Client: The target is a DUF1353 domain-containing protein from unclassified Caudoviricetes: MSEFVFAKPKVEFDYTNGTMVLLEDYVTPECTVPKGFRSNGASTGRALQSFYPSFHTYLPAALVHDYMYATGMWSREEADKLFKYNMEVRLKLSWRYYQLMYVAVRVGGESHYKGKK

The starting nanobody, numbered sequentially, is: QLQLVETGGGLVKPGGSLRLSCVVSGFDIYTLRMAWVRQAPGKELEWVSSIKKFMGSTYYEDSVKGRFTISTDNAKNTLYLQMSSLKPEDTAVYYCARIPSSDPESLYGMDHWGQGTQVTVSS

Predicted starting complex, target first:
Amino acid sequence: MSEFVFAKPKVEFDYTNGTMVLLEDYVTPECTVPKGFRSNGASTGRALQSFYPSFHTYLPAALVHDYMYATGMWSREEADKLFKYNMEVRLKLSWRYYQLMYVAVRVGGESHYKGKK
Amino acid sequence: QLQLVETGGGLVKPGGSLRLSCVVSGFDIYTLRMAWVRQAPGKELEWVSSIKKFMGSTYYEDSVKGRFTISTDNAKNTLYLQMSSLKPEDTAVYYCARIPSSDPESLYGMDHWGQGTQVTVSS
Repeated sequence: MSEFVFAKPKVEFDYTNGTMVLLEDYVTPECTVPKGFRSNGASTGRALQSFYPSFHTYLPAALVHDYMYATGMWSREEADKLFKYNMEVRLKLSWRYYQLMYVAVRVGGESHYKGKK
Repeated sequence: QLQLVETGGGLVKPGGSLRLSCVVSGFDIYTLRMAWVRQAPGKELEWVSSIKKFMGSTYYEDSVKGRFTISTDNAKNTLYLQMSSLKPEDTAVYYCARIPSSDPESLYGMDHWGQGTQVTVSS
């Protein structure tokens, strides 16, 4: 069985607002993030962008996480756990980075979650 | 593309056992919510069991608790239903399905289905 590998998301970046917009549907095993979805990293916190200068390395995990928060399709706990799994297993980020980002969303993510609590 | 193929159905005497398999292709099942659903002749679809392996949770309809066990083998990307102490009322076509939402019992949220496998429990 082949392990799922993230495609590079096609996005237009708005430098003045720090947001990005998907230019085409982004398909993952758990969901499809639709073309036109706007993400500003609110669910993961803008501070994570300052800590992790290679933003593109975790972008696929952040897009899925922002979408799940925006739609509420998964519970907050489930979305956060998938965020960690995507960074650790699928993107193969180091323990220091994925653990820090996971703690950040567990602690600071509730106010950004738009689904039922 | 996500594809689900059920196997393992057959004819079995009351009190017997069967193991159903659902081979999933296209996506890794570890993070998916998977379910077994059945339809007896002339009846509506009935949710049987669900698993969220990623969250460590399993769920069963009351009439099958203690008799059926849902599980996955992530290396084979396969969902199982181990059925024991089978009764004539368990006779049905059994389907595996994916449930994209958090609700473990929602038939209406299921977006992908297999073709089904027949289980017949008869003397």

Consultant: All structures and outcomes here are computed predictions, with no experiment to confirm them.

Client: What does M55N do to the binder?

Consultant: It is expected to reduce affinity sharply. Met55 in CDR2 lies against the target's helical Glu77, Glu78 and Lys81, whereas the variant has no reliable docking position. Those charged residues have hydrocarbon stems, which a long, nonpolar methionine probably covers better than a short, polar asparagine.

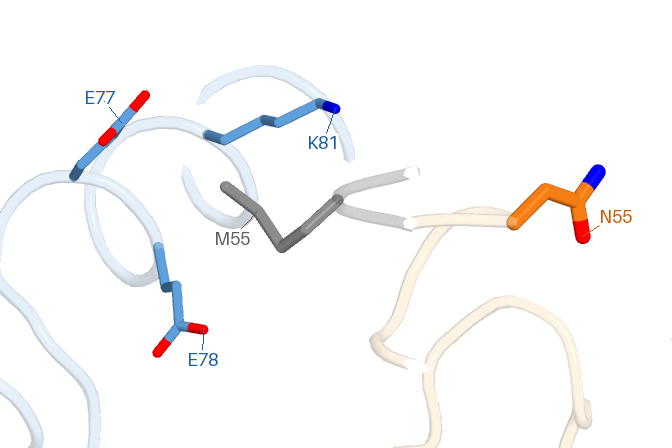
M55N is overlaid on the earlier pose, with the old side chain gray, the new one orange, and target Glu77, Glu78 and Lys81 blue. Each close-up shows one of several predicted models, with close polar atoms joined by dashes; only those that persist from model to model count as bonds in the text.

Client: How about T31D/P100I/S101D?

Consultant: That comes out far behind in the prediction, with its placement uncertain. The binder's Thr31 originally hydrogen-bonds to target Glu30 and Arg90, its Pro100 makes a backbone hydrogen bond to target Trp74, and its Ser101 grazes target Met73. Aspartate at 31 might repel Glu30, but the mutations cannot be separated.

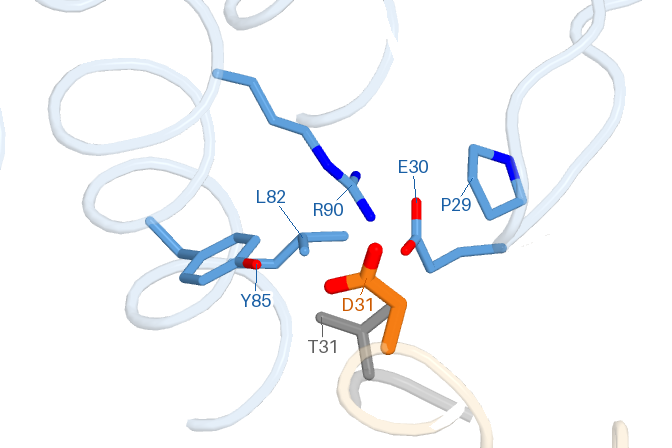
T31D is overlaid on the earlier pose near target Glu30, Tyr85 and Arg90.

Client: And D28L/T31D/P100L?

Consultant: It is predicted to bind much worse, and no dependable arrangement emerges. Binder Asp28 only brushes target Tyr85, but the hydrogen-bonding Thr31 and Pro100 are again replaced. The recurring T31D is a suspect, though unproven.

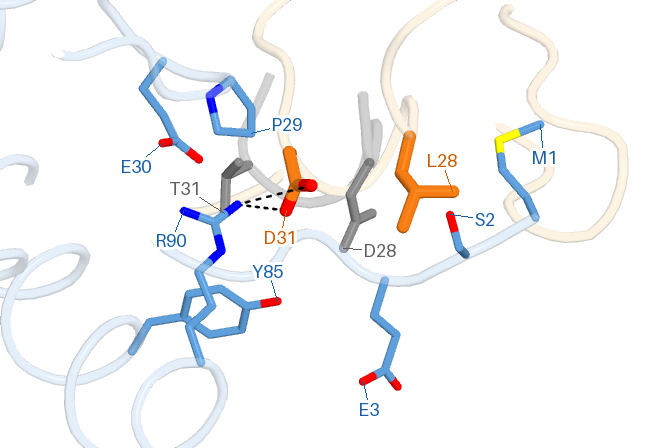
T31D and D28L appear with target Met1, Glu30, Tyr85 and Arg90.

Client: What happens with Y30W/F54R?

Consultant: The pair is computed to be strongly unfavorable. Binder Tyr30 and Phe54 both rest on target Tyr85, and Phe54 also covers target Lys81 and Leu82. Arginine would bring positive charge beside Lys81, and tryptophan may crowd the site, but there is no trustworthy complex to check.

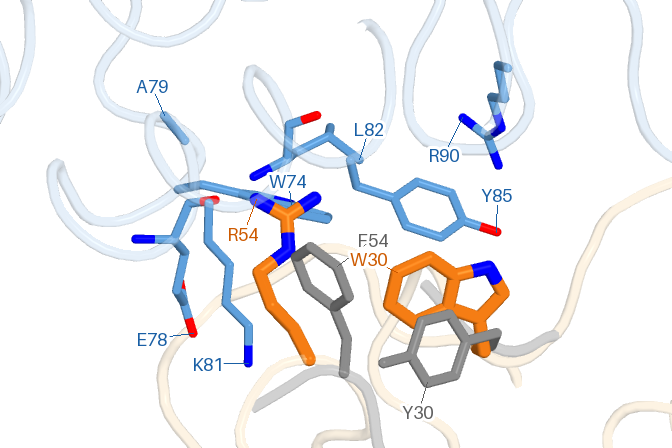
F54R and Y30W are overlaid on the earlier pose beside target Lys81, Leu82 and Tyr85.

Client: What about D28S?

Consultant: It is expected to enhance affinity, and it becomes the working design. Binder residue 28 trades a faint contact with target Tyr85 for one with target Met1, while binder Thr31 loses its hydrogen bond to target Arg90. These contacts do not explain the gain.

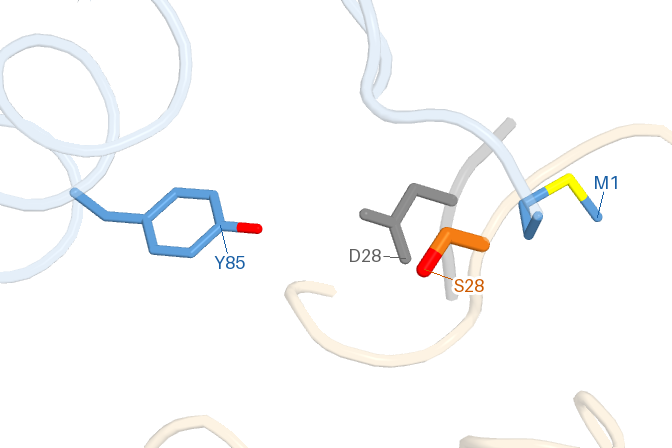
D28S is shown with target Met1 and Tyr85.

Client: How does T31R/L32R/K52R fare on that background?

Consultant: It falls far behind in the prediction, without a settled binding mode. In the working design, Thr31 and Leu32 sit against target Glu30, and Lys52 forms a salt bridge with target Glu78. Arginines suit those glutamates in charge, but their bulk may not fit.

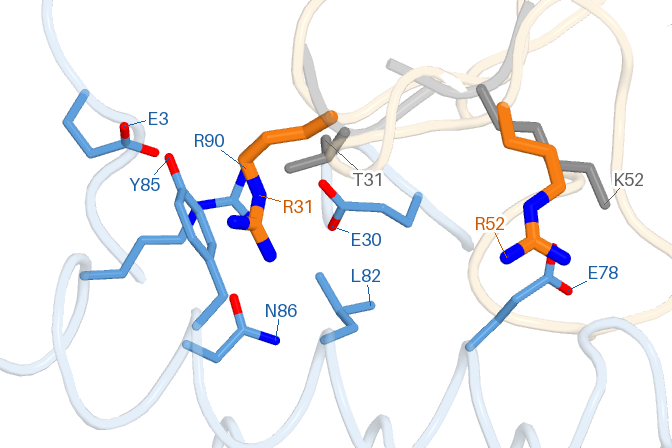
T31R and K52R are overlaid on the earlier pose near target Glu30, Glu78 and Arg90.

Client: And F27H/Y30W/S101N?

Consultant: A large loss of affinity is expected, and the variant cannot be placed reliably. Binder Phe27 and Ser101 only skim target Met1 and Met73, respectively, while binder Tyr30 leans on target Tyr85. Y30W alters the firmest of these contacts, though it is not tested alone.

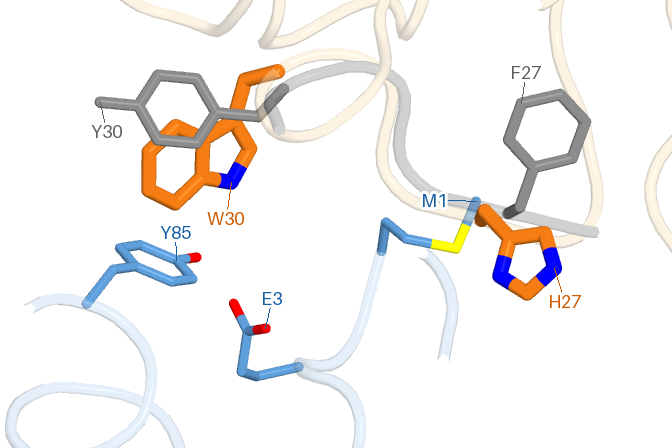
F27H and Y30W are overlaid on the earlier pose with target Met1, Glu3 and Tyr85.

Client: What does S28G/T31V/L32Y give?

Consultant: Much worse predicted binding, with the new contacts unresolved. Valine resembles the binder's Thr31 in shape but lacks the hydroxyl to bond with target Glu30. Tyrosine could also crowd the place where binder Leu32 meets Glu30, and glycine could loosen CDR1.

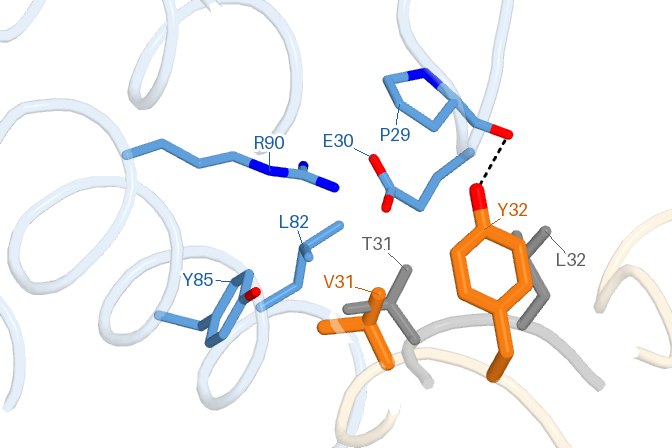
T31V and L32Y appear with target Pro29, Glu30 and Tyr85.

Client: How about T31K/P100Y?

Consultant: It is computed to be highly unfavorable, leaving no credible pose. Binder Thr31 gives up its compact fit against target Glu30, and binder Pro100, lightly touching target Met73 and Trp74, becomes a large aromatic. Either added bulk or a changed loop shape could be responsible.

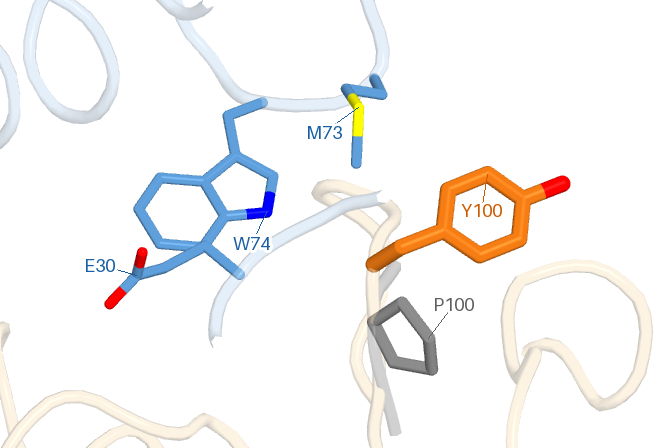
P100Y is shown with target Glu30, Met73 and Trp74.

Client: And F54A/M55E/S102W?

Consultant: This is expected to reduce affinity greatly, and its docking is uncertain. Alanine removes the binder ring covering target Lys81, Leu82 and Tyr85, while glutamate would face target Glu77 and Glu78 with like charge. Tryptophan might also disturb binder Ser102's hydrogen bonds to the backbone of target Met73.

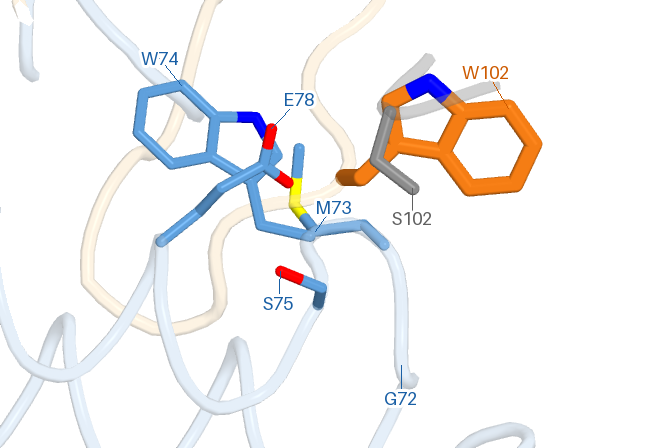
S102W is overlaid on the earlier pose near target Met73, Trp74 and Ser75.

Client: What is the effect of Y30I/T31S?

Consultant: It comes out far behind in the prediction, with no convincing placement. Binder Tyr30 and Thr31 both contact target Tyr85. Serine keeps a hydroxyl for target Glu30, so the missing threonine methyl, the missing tyrosine ring, or both may matter.

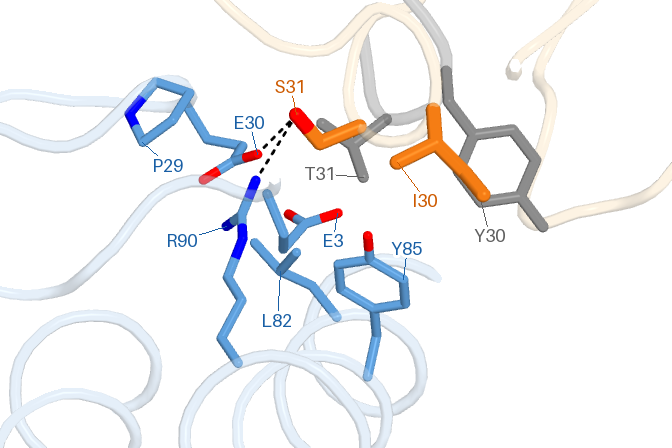
T31S and Y30I appear with target Glu30, Leu82 and Tyr85.

Client: What does K52V do alone?

Consultant: It is predicted to bind worse. Binder Lys52 lies along target Glu78 and pairs with its charge, while valine hardly reaches it. Binder Phe27 and Leu32 gain contacts with target Phe4 and Pro29, respectively, but these apparently do not make up for the lost salt bridge.

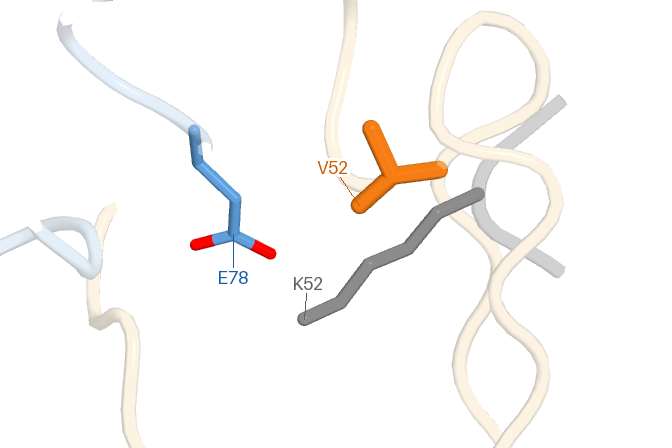
K52V is shown with target Glu78.

Client: And M55I?

Consultant: That is computed to be unfavorable. Binder Met55 spans target Glu77, Glu78 and Lys81, whereas isoleucine keeps only Glu78. Together with M55N, this suggests that methionine's flexible reach matters, and that being hydrophobic is not enough.

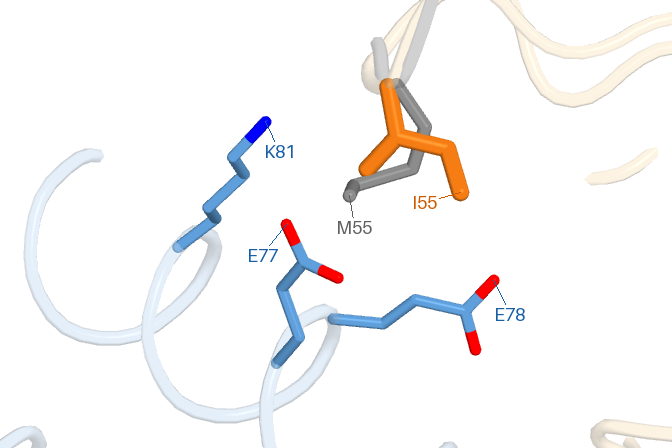
M55I is shown with target Glu77, Glu78 and Lys81.

Client: How does K52S/F54L/I99V compare?

Consultant: It is expected to reduce affinity, so the working design still carries only D28S. Binder Ser52 loses hold of target Glu78. Binder Leu54 still touches target Lys81 and Leu82, but loses the Tyr85 contact and the backbone hydrogen bond to Lys81. Binder residue 99 makes no lasting contact either way. As with K52V, the missing salt bridge probably contributes.

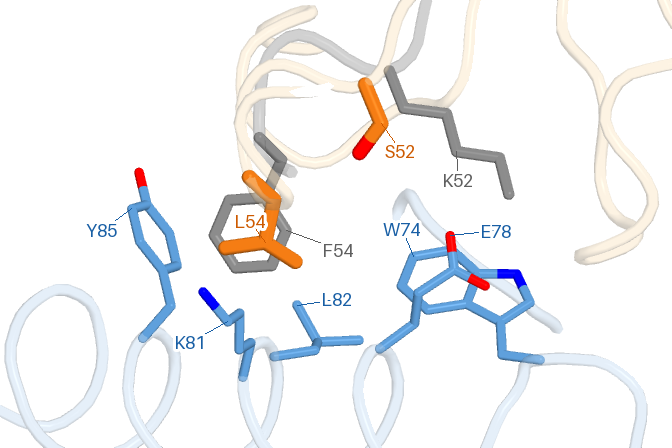
F54L and K52S appear with target Glu78, Lys81, Leu82 and Tyr85.

Client: What about R33K/K52L/F54L?

Consultant: It comes out ahead in the prediction and becomes the working design. Binder Arg33 has no stable target contact, but Lys33 rests on target Trp74 and takes over the salt bridge to Glu78. Binder Leu52 settles against those same residues, and Leu54 covers target Lys81, Leu82 and Tyr85, without the backbone hydrogen bond. Elsewhere, binder Phe27 and Leu32 pick up target Phe4 and Pro29, and Thr31 regains its bond to target Arg90.

Lys52 thus seems replaceable when another residue supplies the charge, although no single mutation can take the credit.

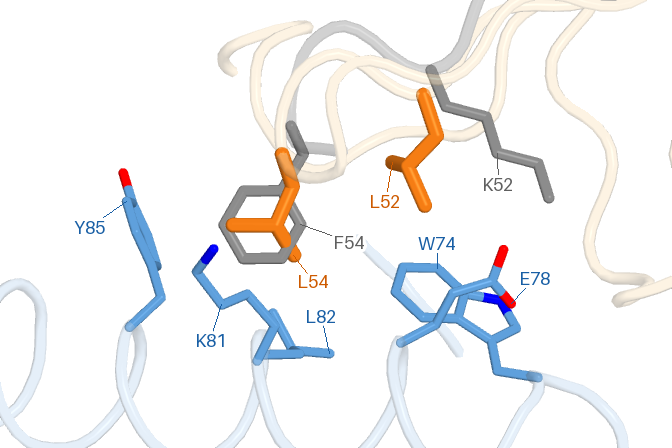
F54L and K52L appear with target Trp74, Glu78, Lys81, Leu82 and Tyr85.

Client: What follows from G26A/L32T/S101T?

Consultant: It is predicted to bind far worse. Binder Leu32's contacts with target Pro29 and Glu30 vanish with threonine, and binder Phe27 lets go of target Phe4 and Pro29. Binder residue 26 loses its slight touch on target Met1, while residue 101 still grazes target Met73. The losses cluster in CDR1, pointing toward L32T or G26A.

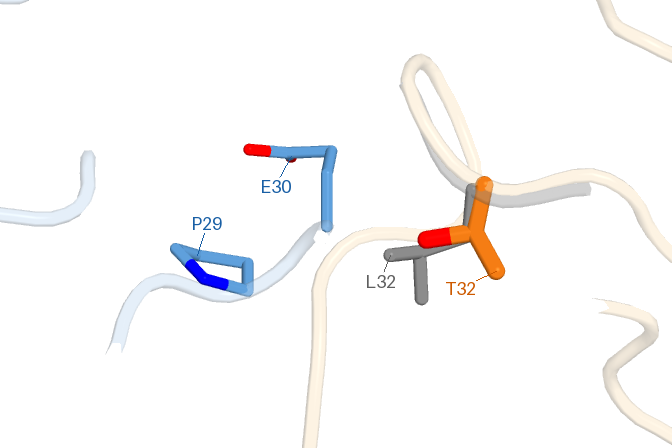
L32T is shown with target Pro29 and Glu30.

Client: And T31I by itself?

Consultant: It is computed to be severely unfavorable, with no reliable complex. Binder Thr31 hydrogen-bonds to target Glu30 and Arg90 while nestling against Leu82 and Tyr85. Isoleucine is larger and has no hydroxyl. This variant isolates the position and suggests a snug, partly polar site, consistent with every earlier replacement there.

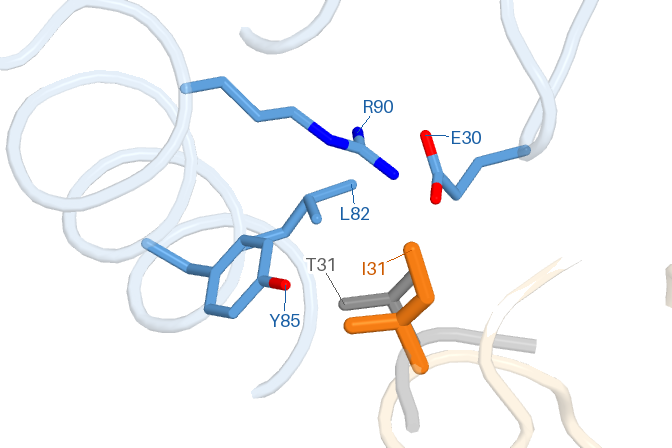
T31I is shown with target Glu30, Leu82, Tyr85 and Arg90.

Client: What does P100L/S102G do?

Consultant: It is expected to enhance affinity, and both mutations join the working design. Binder Leu100 keeps the backbone hydrogen bond to target Trp74 and adds nonpolar contact with target Met73. Binder Gly102 gives up serine's contact with Trp74 but preserves the backbone pairing with Met73. Binder Ser101 now sits more firmly on Met73, and binder Asp103 gains a salt bridge to target Lys116.

Perhaps a more flexible CDR3 fits more closely, though the two effects are not separated. Leucine's fit here also suggests that the trouble in D28L/T31D/P100L lies with its companions or context.

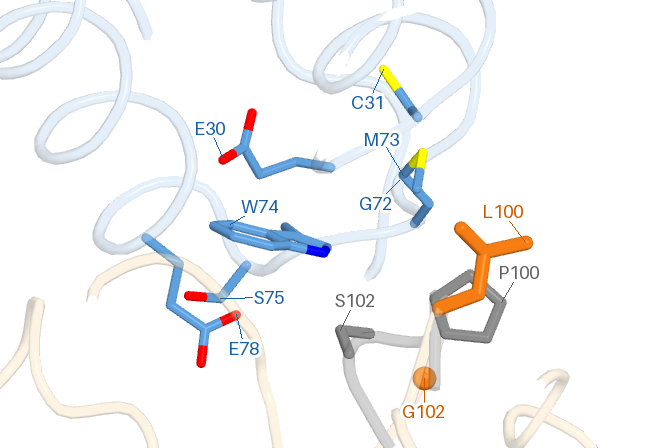
S102G and P100L appear with target Gly72, Met73 and Trp74.

Client: Which design is best overall?

Consultant: The one carrying D28S/R33K/K52L/F54L/P100L/S102G, which is predicted to bind far better than the starting nanobody: QLQLVETGGGLVKPGGSLRLSCVVSGFSIYTLKMAWVRQAPGKELEWVSSILKLMGSTYYEDSVKGRFTISTDNAKNTLYLQMSSLKPEDTAVYYCARILSGDPESLYGMDHWGQGTQVTVSS

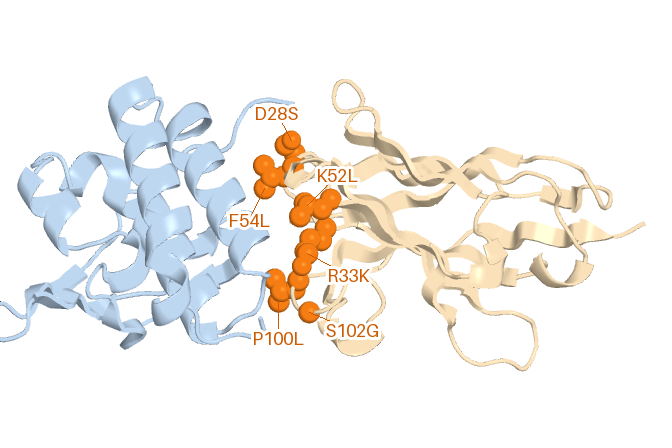
The whole final complex shows the target in pale blue and the binder in pale orange, with mutated side chains as orange spheres.

Client: What does this target want from a binder?

Consultant: In CDR1, the predictions favor a small, hydroxyl-bearing threonine at 31 to bond with target Glu30 and Arg90. Around it, the binder's aromatic Phe27 and Tyr30 and aliphatic Leu32 cover target Phe4, Pro29 and Tyr85.

They also favor a positive partner for target Glu78, supplied in the best design by Lys33, with Leu52 beside it against target Trp74. Binder position 54 suits a sizeable hydrophobic side chain over target Lys81, Leu82 and Tyr85, and position 55 suits methionine's reach. In CDR3, they favor Leu100 together with Gly102, keeping backbone hydrogen bonds to target Trp74 and Met73 while Asp103 pairs with target Lys116.

The predictions argue against replacing binder Thr31, shortening Met55 or leaving target Glu78 without a salt bridge. Changes to binder Tyr30 or Leu32, and alanine or arginine at 54, also look risky, although that evidence comes only from combined mutations.